# Mutating a nanobody against a DNA ligase BRCT domain

The target is the BRCT domain of DNA ligase from Dichelobacter nodosus.

Target sequence: IIDAPLLGKTVVITGTLPSLSRAEAQKRLETLGAKVTSQVSRQTDFLLLGADAGSKLARAQAFSVPIIDEAQLQTWWQHYGNAV

Starting nanobody, numbered sequentially rather than by an antibody scheme: EVQLVESGGGLVQPGRSLTLSCAASGFTSDSYVDGWYRQAPGKQRELVAAINSVNTFYIDSVRGRFTISRDNAKNSIYLQMNSLRPEDTALYYCARTDQGGRFGEVELYWGQGTQVTVSS

Predicted complex (target, then binder):
Amino acid sequence: IIDAPLLGKTVVITGTLPSLSRAEAQKRLETLGAKVTSQVSRQTDFLLLGADAGSKLARAQAFSVPIIDEAQLQTWWQHYGNAV
Amino acid sequence: EVQLVESGGGLVQPGRSLTLSCAASGFTSDSYVDGWYRQAPGKQRELVAAINSVNTFYIDSVRGRFTISRDNAKNSIYLQMNSLRPEDTALYYCARTDQGGRFGEVELYWGQGTQVTVSS
Repeated sequence: IIDAPLLGKTVVITGTLPSLSRAEAQKRLETLGAKVTSQVSRQTDFLLLGADAGSKLARAQAFSVPIIDEAQLQTWWQHYGNAV
Repeated sequence: EVQLVESGGGLVQPGRSLTLSCAASGFTSDSYVDGWYRQAPGKQRELVAAINSVNTFYIDSVRGRFTISRDNAKNSIYLQMNSLRPEDTALYYCARTDQGGRFGEVELYWGQGTQVTVSS
């Protein structure tokens, strides 16, 4: 099982992440196969939620998009991100 | 079978308080982002508050008035709503994102909703 686990997924990052910069989180998501975009749409598969994301989340109208957090990204990274 | 069941809605006067409760059952993972959404008549459903293991989040119009919390031992998510205003009138939904799936599997579950009406 060496497939990119997020292949075909579109992710938006909002807010301040506890440990990763936005750029590093984007790089990890892309390494795992995801496309990272700046705008939430019906095509967005996940919203990666950081602290203090309130107004961005409200503006994005993200109520039908599943919300994940950095802890889950770190779990995926540990399982799959060591592939070079 | 997973379920989310909301309770605690009702008709109240402006300035009063309500506590919404959401009972979660049947979930087998332990990695969730939980939230309360609301939908006023003729409007789109919007996130009100969210909670994960580290942080809470609120939209600006409820910050300082609403508090989300959860009790993992009781499998319950709560929304304390203080200083209620007529614009808070909406159908309130509990939602749970189960992010503990394999291979990027993320599932969003919804309750049926509980009506909150704030009217003088």

Every structure and outcome here comes from computer prediction, not from a laboratory measurement.

## Design 1: Y58->T, G104->Y, L108->H

With the starting nanobody as the working design, what follows from Y58->T in CDR2 together with G104->Y and L108->H in CDR3?

Prediction: The design ranks lower and is set aside. Beforehand, binder L108 rests against target P66, binder G104 skims target L6, K9, F46 and W76, and binder Y58 has no consistent partner. The variant cannot be placed reliably on the target. Crowding at 104 or poorer nonpolar packing at 108 could be responsible, but the mutations cannot be judged separately.

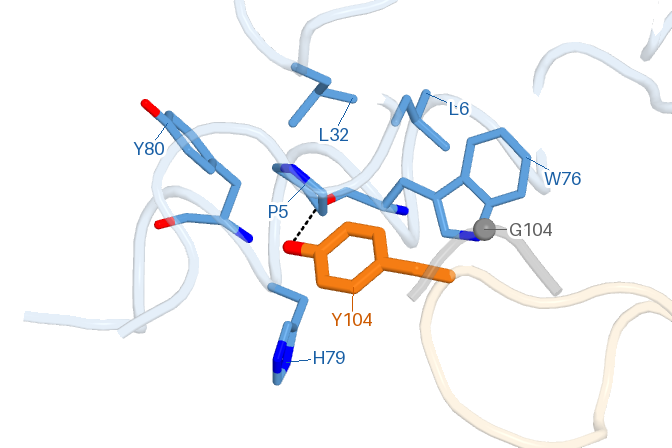
G104->Y near target P5, L6, W76 and Y80, with the old side chain gray, the new one orange and target residues blue. Dashes in these pictures mark polar contacts in a single prediction; only those that persist from model to model count as bonds in the text.

## Design 2: F103->P

What happens when F103->P trades an aromatic side chain in CDR3 for proline?

Prediction: Predicted binding is essentially unchanged, and the working design keeps F103. The phenylalanine only grazes target P5 and Y80, whereas proline settles against P5, W76 and Y80. Closer contact brings no clear advantage, which suggests that this position carries little of the interface.

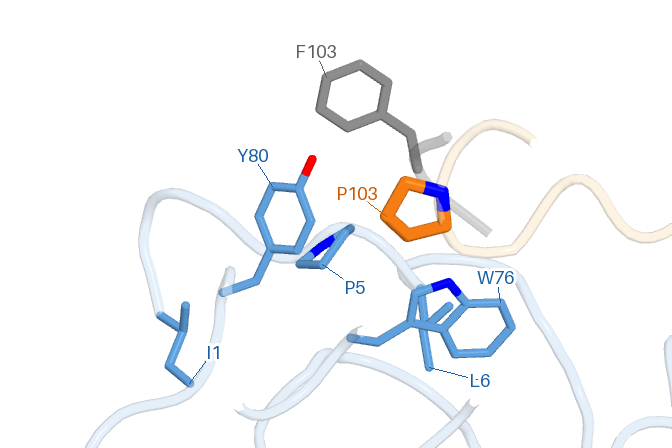
F103->P beside target P5, W76 and Y80.

## Design 3: F57->M, Y58->F, G104->R

How does the binder respond to F57->M, Y58->F and G104->R at once?

Prediction: It ranks about level with the working design, so none is adopted. Binder position 57 shifts its packing from target L57 to target L49, position 58 still has no lasting contact, and the new arginine lies against target P5. Nearby, the backbone of binder G101 gains hydrogen bonds to target Q72 and W76, and binder R102 meets target H79. These changes may be individually minor or may cancel.

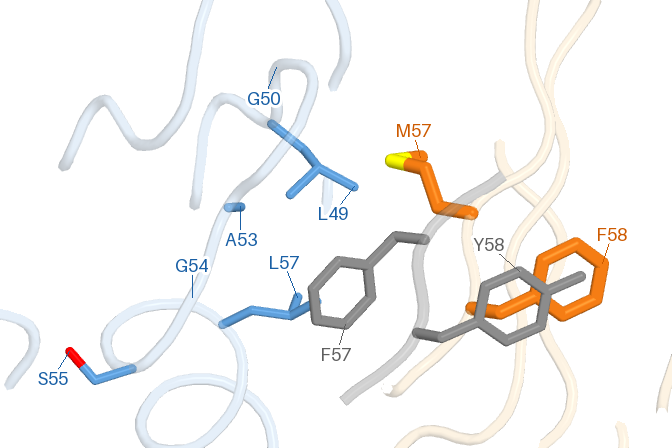
F57->M and Y58->F with target L49, A53 and L57.

## Design 4: V33->E

What does V33->E do by bringing a negative charge into CDR1?

Prediction: A large predicted loss follows, and valine stays. Binder V33 nestles against target I67, I68 and D69, while the glutamate variant has no dependable pose. A carboxylate here would probably be partly stripped of water beside the isoleucines and repelled by the aspartate.

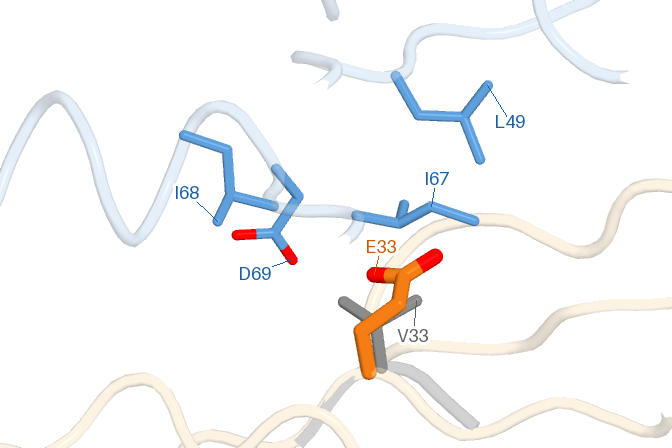
V33->E next to target I67, I68 and D69.

## Design 5: F57->D, Q99->L, V106->A

Where does a design combining F57->D, Q99->L and V106->A land?

Prediction: It ranks far lower and is dropped. In the working design, binder F57 leans on target L57, binder Q99 hydrogen-bonds to target D69 and Q72, and binder V106 sits against target F46, I68 and W76. No trustworthy complex emerges after the mutations. Each is a plausible cause: one puts charge beside a leucine, one removes a polar amide, and one shrinks a hydrophobic side chain.

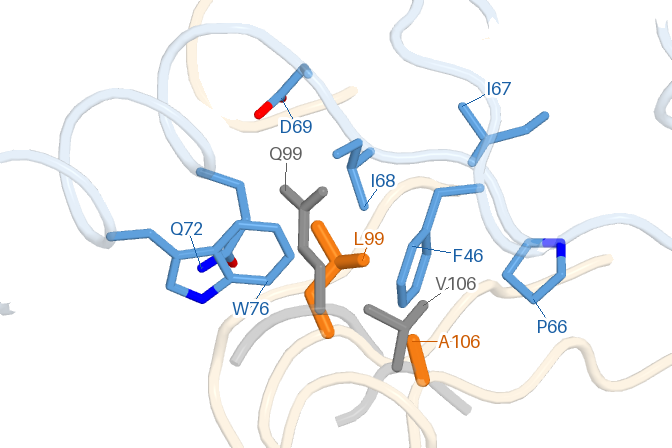
Q99->L and V106->A among target F46, I68, D69, Q72 and W76.

## Design 6: Q99->L

And what does Q99->L do by itself?

Prediction: Predicted binding is sharply reduced, so glutamine remains. Binder Q99 lies along target I68 and Q72, hydrogen-bonds to the side chain and backbone of target D69, and bonds to Q72 through its own backbone. With leucine, the binder's placement becomes uncertain. Leucine has similar bulk but no amide, so the bonds to D69 are probably what matters. This mutation could account for the loss in design 5, though that does not clear its companions.

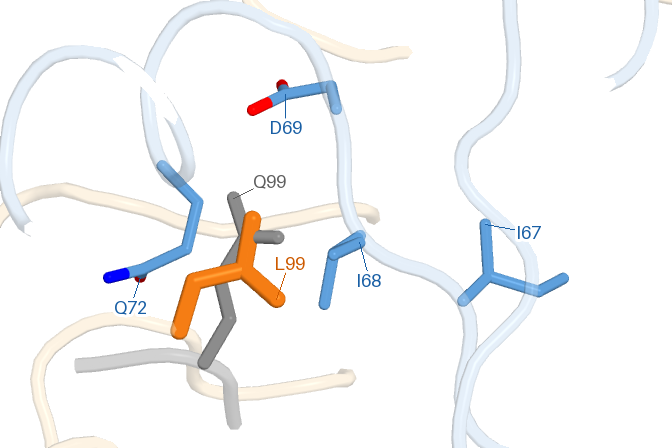
Q99->L alongside target I68, D69 and Q72.

## Design 7: V33->F

V33->F keeps the position hydrophobic but enlarges it. Which way does the ranking go?

Prediction: The design ranks lower, and V33 is retained. Valine's contacts with target I67, I68 and D69 give way to a complex that cannot be modelled with confidence. Being nonpolar is apparently not enough here, and the ring probably needs more room than this stretch of the target offers.

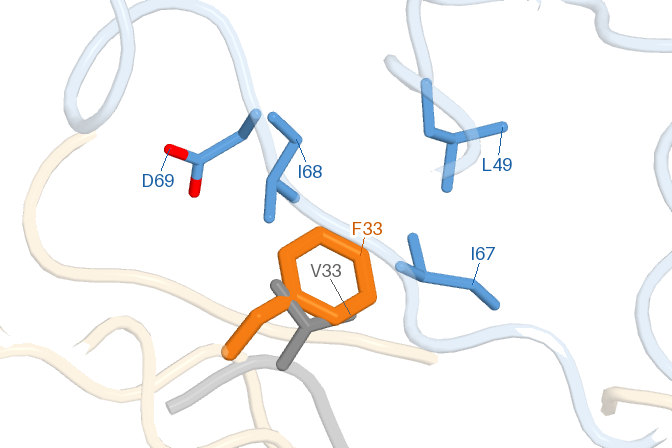
V33->F with target L49, I67, I68 and D69.

## Design 8: N52->S

What comes of shortening a polar CDR2 side chain with N52->S?

Prediction: The modelled interface improves, and S52 enters the working design. Serine keeps the hydrogen bond that asparagine makes to target D69 and also fits against that residue. Binder V54 now reaches target P18 and D69, and the backbone of binder framework residue L47 bonds to target Q61. The shorter side chain may let the loop draw closer while still satisfying the aspartate.

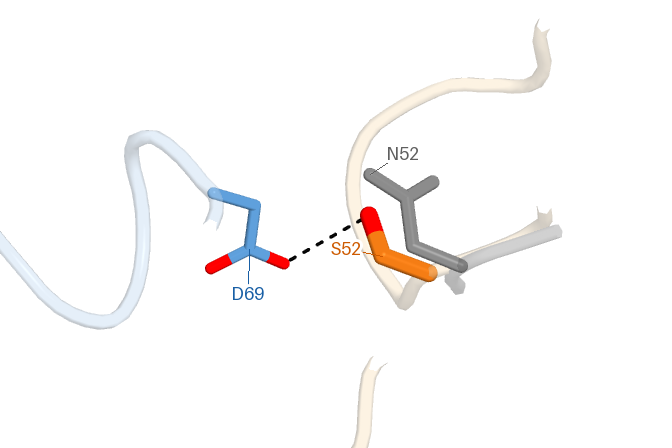
N52->S beside target D69.

## Design 9: N55->L, F57->L, R102->L

How do three leucines fare, introduced as N55->L, F57->L and R102->L?

Prediction: Together they give a predicted gain, and all are carried forward. Binder position 55 exchanges a hydrogen bond to the backbone of target L49 for packing against L49 and G50. Binder position 57 keeps target L49 but lets go of target A53 and L57. Binder position 102 adds target T75 while holding its contact with H79 and its backbone bond to Y80.

Elsewhere, binder E105 forms a salt bridge with target K9, while binder S52, V54 and F103 lose packing against target D69, P18 and H79, respectively. Leucine may suit the nonpolar surfaces around target L49 and T75, but no single mutation can claim the gain.

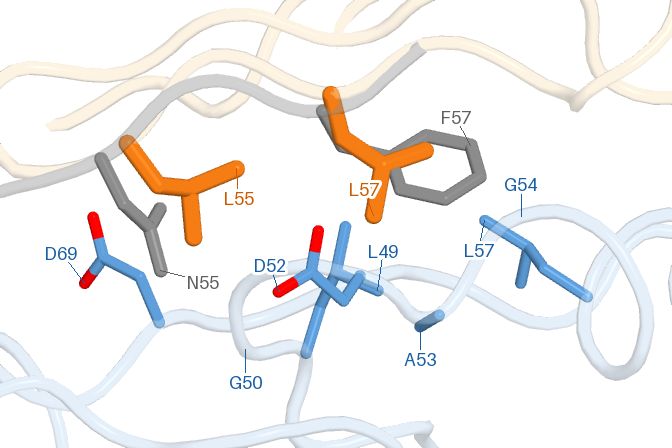
F57->L and N55->L near target L49, G50, A53 and L57.

## Design 10: V54->I

What difference does one extra carbon make in V54->I?

Prediction: The ranking hardly moves, and the working design keeps valine. Binder V54 touches target D69 and A71, and isoleucine extends this to E70, while the hydrogen bond from binder R45 to target S64 disappears. There seems to be room for the added carbon, but little reward for laying it beside an acidic residue.

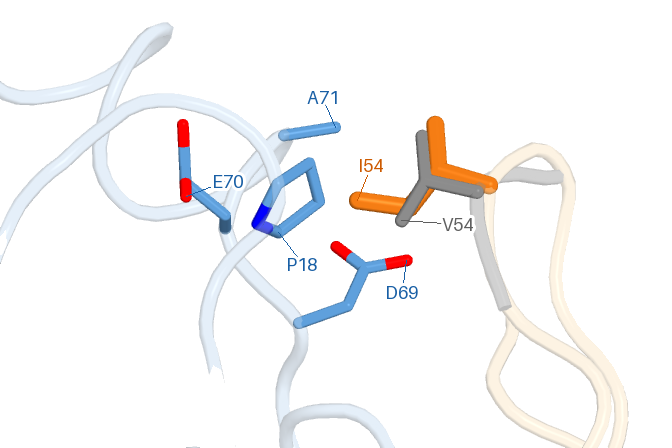
V54->I with target D69, E70 and A71.

## Design 11: S53->A

What happens when S53->A removes a hydroxyl from CDR2?

Prediction: Predicted binding is about the same, and the mutation is not taken up. Serine and alanine alike only brush target D69. Unlike its neighbor S52, binder S53 makes no hydrogen bond to the target, which is probably why its hydroxyl is dispensable.

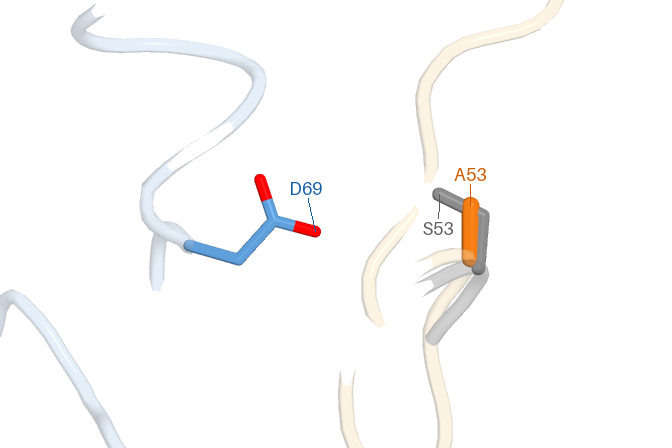
S53->A near target D69.

## Design 12: V33->N

V33->N is close in size, polar and uncharged. How does it compare?

Prediction: The modelled interface deteriorates, so V33 stays. Asparagine gains a hydrogen bond to the backbone of target I67 but gives up valine's packing on I67, I68 and D69. Binder T97 loses its own bond and packing with I67, and binder R45 loses its bond to target S64. The new bond thus seems to displace an existing one. Taken with glutamate and phenylalanine, this points to a site that prefers a side chain both small and nonpolar.

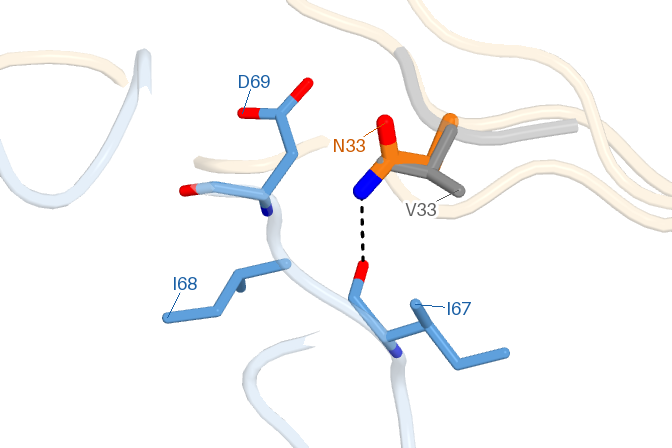
V33->N beside target I67, I68 and D69.

## Design 13: S53->N

What about a larger polar group at binder position 53, through S53->N?

Prediction: There is no clear predicted gain or loss, and serine is kept. Asparagine, like serine, makes only glancing contact with target D69, so the position appears tolerant. The bond between binder R45 and target S64 again vanishes without a penalty, as in design 10, suggesting that it contributes little.

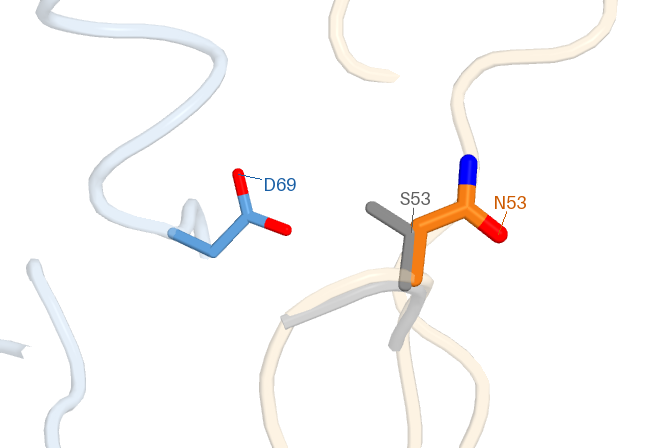
S53->N next to target D69.

## Design 14: A50->R

Binder A50 lies just within reach of the target. What does A50->R do?

Prediction: The design ranks far lower and is discarded. Alanine makes only faint contact with target L49, and the arginine variant finds no convincing placement. A long, charged side chain probably cannot fit beside that hydrophobic residue. A position with little contact is not necessarily one with space to spare.

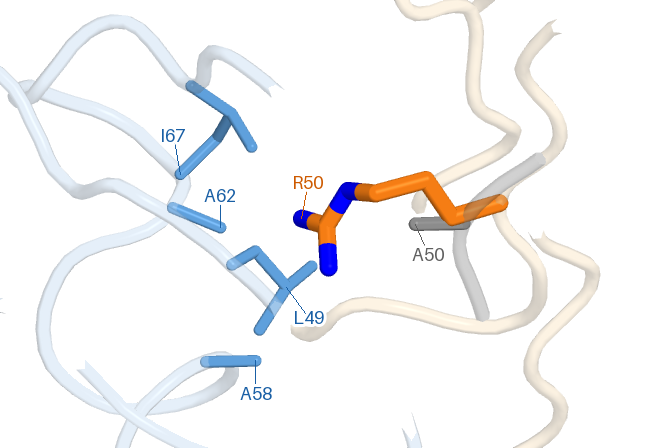
A50->R among target L49, A58, A62 and I67.

## Design 15: L55->R, L102->R, V106->A

What is the result of L55->R and V106->A, joined by the reversion L102->R?

Prediction: The modelled interface deteriorates severely, and the working design stands. Binder R55 leaves target L49 and lies against P18, G50 and A51. Binder R102 gives up target T75, H79 and Y80 and scarcely reaches W76. Binder A106 holds only target F46, where valine also covers P66, I68 and W76.

Binder L57 also loses target L49, and binder G101 loses its backbone bonds to target Q72 and W76. New packing by binder S52 on target D69, and by binder F103 on target P5 and W76, does not compensate. Thinner hydrophobic contact in both loops is a likely cause, though each mutation's share is unknown.

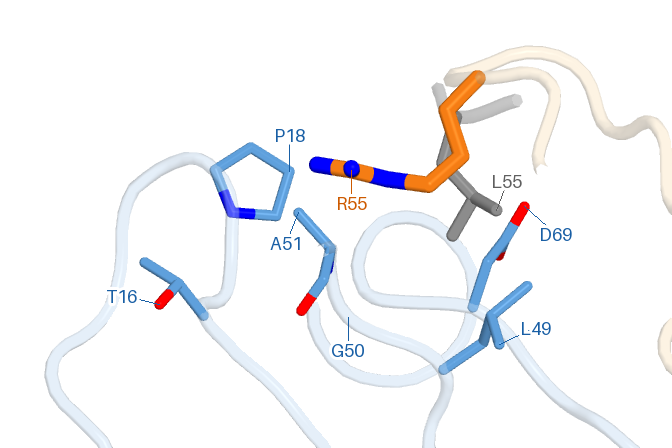
L55->R with target P18, L49, G50 and A51.

## Design 16: T97->S

T97->S keeps a hydroxyl in CDR3 and removes a methyl group. What is the effect?

Prediction: This design ranks higher and becomes the working design. Serine preserves threonine's packing against target I67 and the hydrogen bond to its backbone. Contact with target P66 goes, as does the bond from binder R45 to target S64. The contacts alone do not explain the gain, although losing the methyl might ease a tight fit.

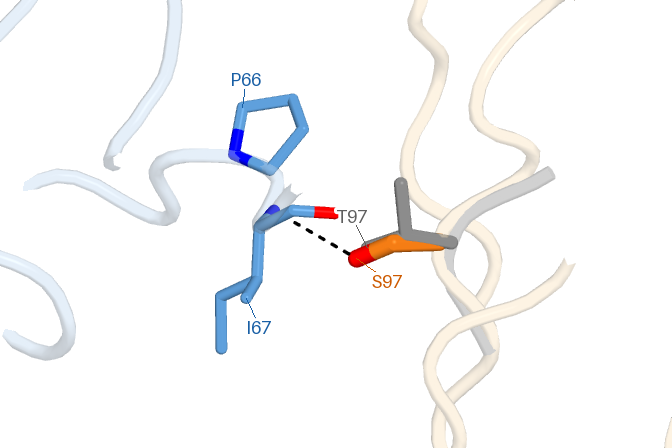
T97->S beside target P66 and I67.

## Design 17: V106->Q

How does the interface respond to a longer, polar side chain with V106->Q?

Prediction: Predicted binding is greatly reduced, and valine is retained. Binder V106 sits in a hydrophobic patch formed by target F46, P66, I68 and W76, and the glutamine variant has no reliable pose. Its amide would probably shed water there without finding good hydrogen-bond partners, and its length may add strain.

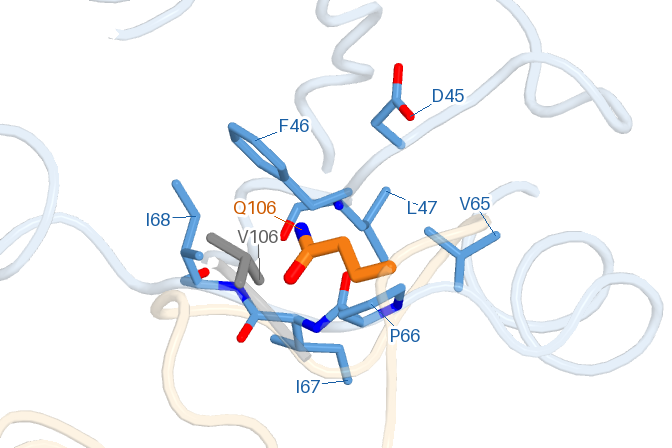
V106->Q, overlaid on the earlier design's pose, with target F46, P66 and I68.

## Design 18: S52->K, S97->M, E105->D

What happens when S52->K and S97->M lengthen two side chains while E105->D shortens another?

Prediction: The predicted loss is large, and none is kept. In the working design, binder S52 bonds to target D69, binder S97 bonds to the backbone of target I67, and binder E105 pairs with target K9. How the variant would sit is unclear. Lysine might complement D69 in charge, but both serines give up a hydroxyl for considerable bulk, and aspartate may fall short of K9. Any of these could contribute.

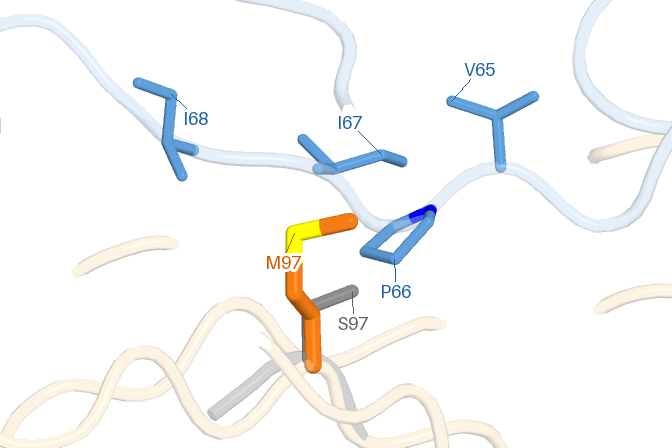
S97->M, superimposed on the earlier design's pose, near target P66, I67 and I68.

## Design 19: S97->W

What does an indole ring do at binder position 97, with S97->W?

Prediction: The design ranks far lower, so serine stays. Tryptophan lies against target P66 and I67 but lacks serine's hydrogen bond to the I67 backbone. Binder L108 loses target P66, and binder L55 loses target G50. The ring probably pushes the surfaces out of register, consistent with serine outranking threonine here.

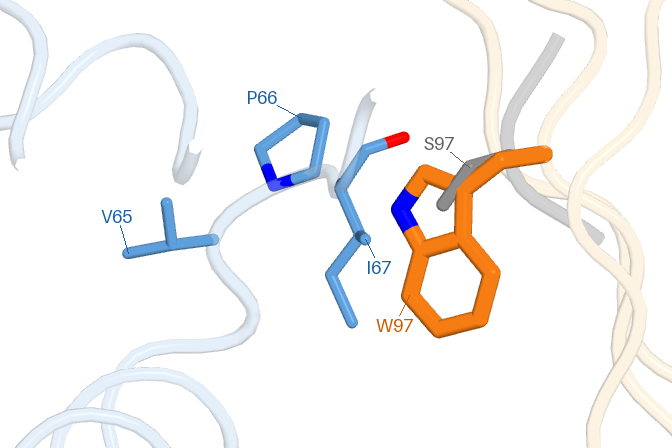
S97->W alongside target V65, P66 and I67.

## The resulting nanobody

The best overall is design 16, which carries N52->S, N55->L, F57->L, T97->S and R102->L. It ranks far higher than the start, and its interface is predicted with confidence.

Final sequence: EVQLVESGGGLVQPGRSLTLSCAASGFTSDSYVDGWYRQAPGKQRELVAAISSVLTLYIDSVRGRFTISRDNAKNSIYLQMNSLRPEDTALYYCARSDQGGLFGEVELYWGQGTQVTVSS

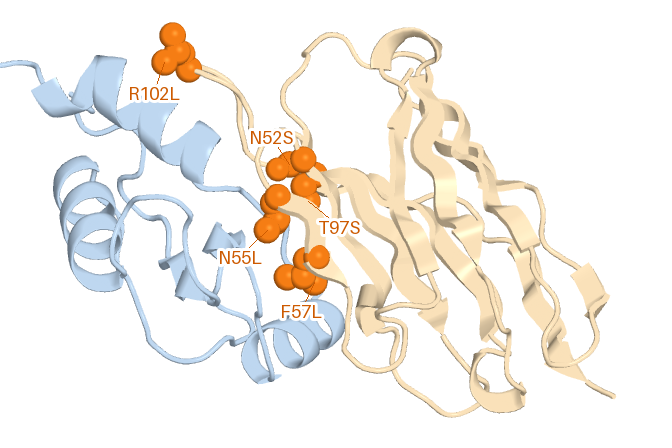
The whole final complex, with the target pale blue, the binder pale orange and side chains that differ from the start as orange spheres.

## What does this target want from a binder?

The predictions favor a close fit along target I67, I68 and D69. That means a compact, nonpolar valine at binder position 33, small hydrogen-bonding serines at 52 and 97, and a glutamine at 99 that engages both the backbone and side chain of D69. They also favor valine at binder position 106, against target F46, P66, I68 and W76.

Around this core, leucines are favored as a group: binder L55 and L57 on target L49, and binder L102 on target T75 and H79. Binder S31, G101, E105 and L108 add modelled contacts whose individual worth is untested, while positions 53, 54 and 103 tolerate the mutations tried.

The predictions disfavor bulky side chains at binder positions 33 and 97, arginine at 50, polar replacements at 33 and 106, and leucine in place of the amide at 99. On this surface, an added contact does not by itself improve predicted binding, and matching each site's size and polarity appears to matter more.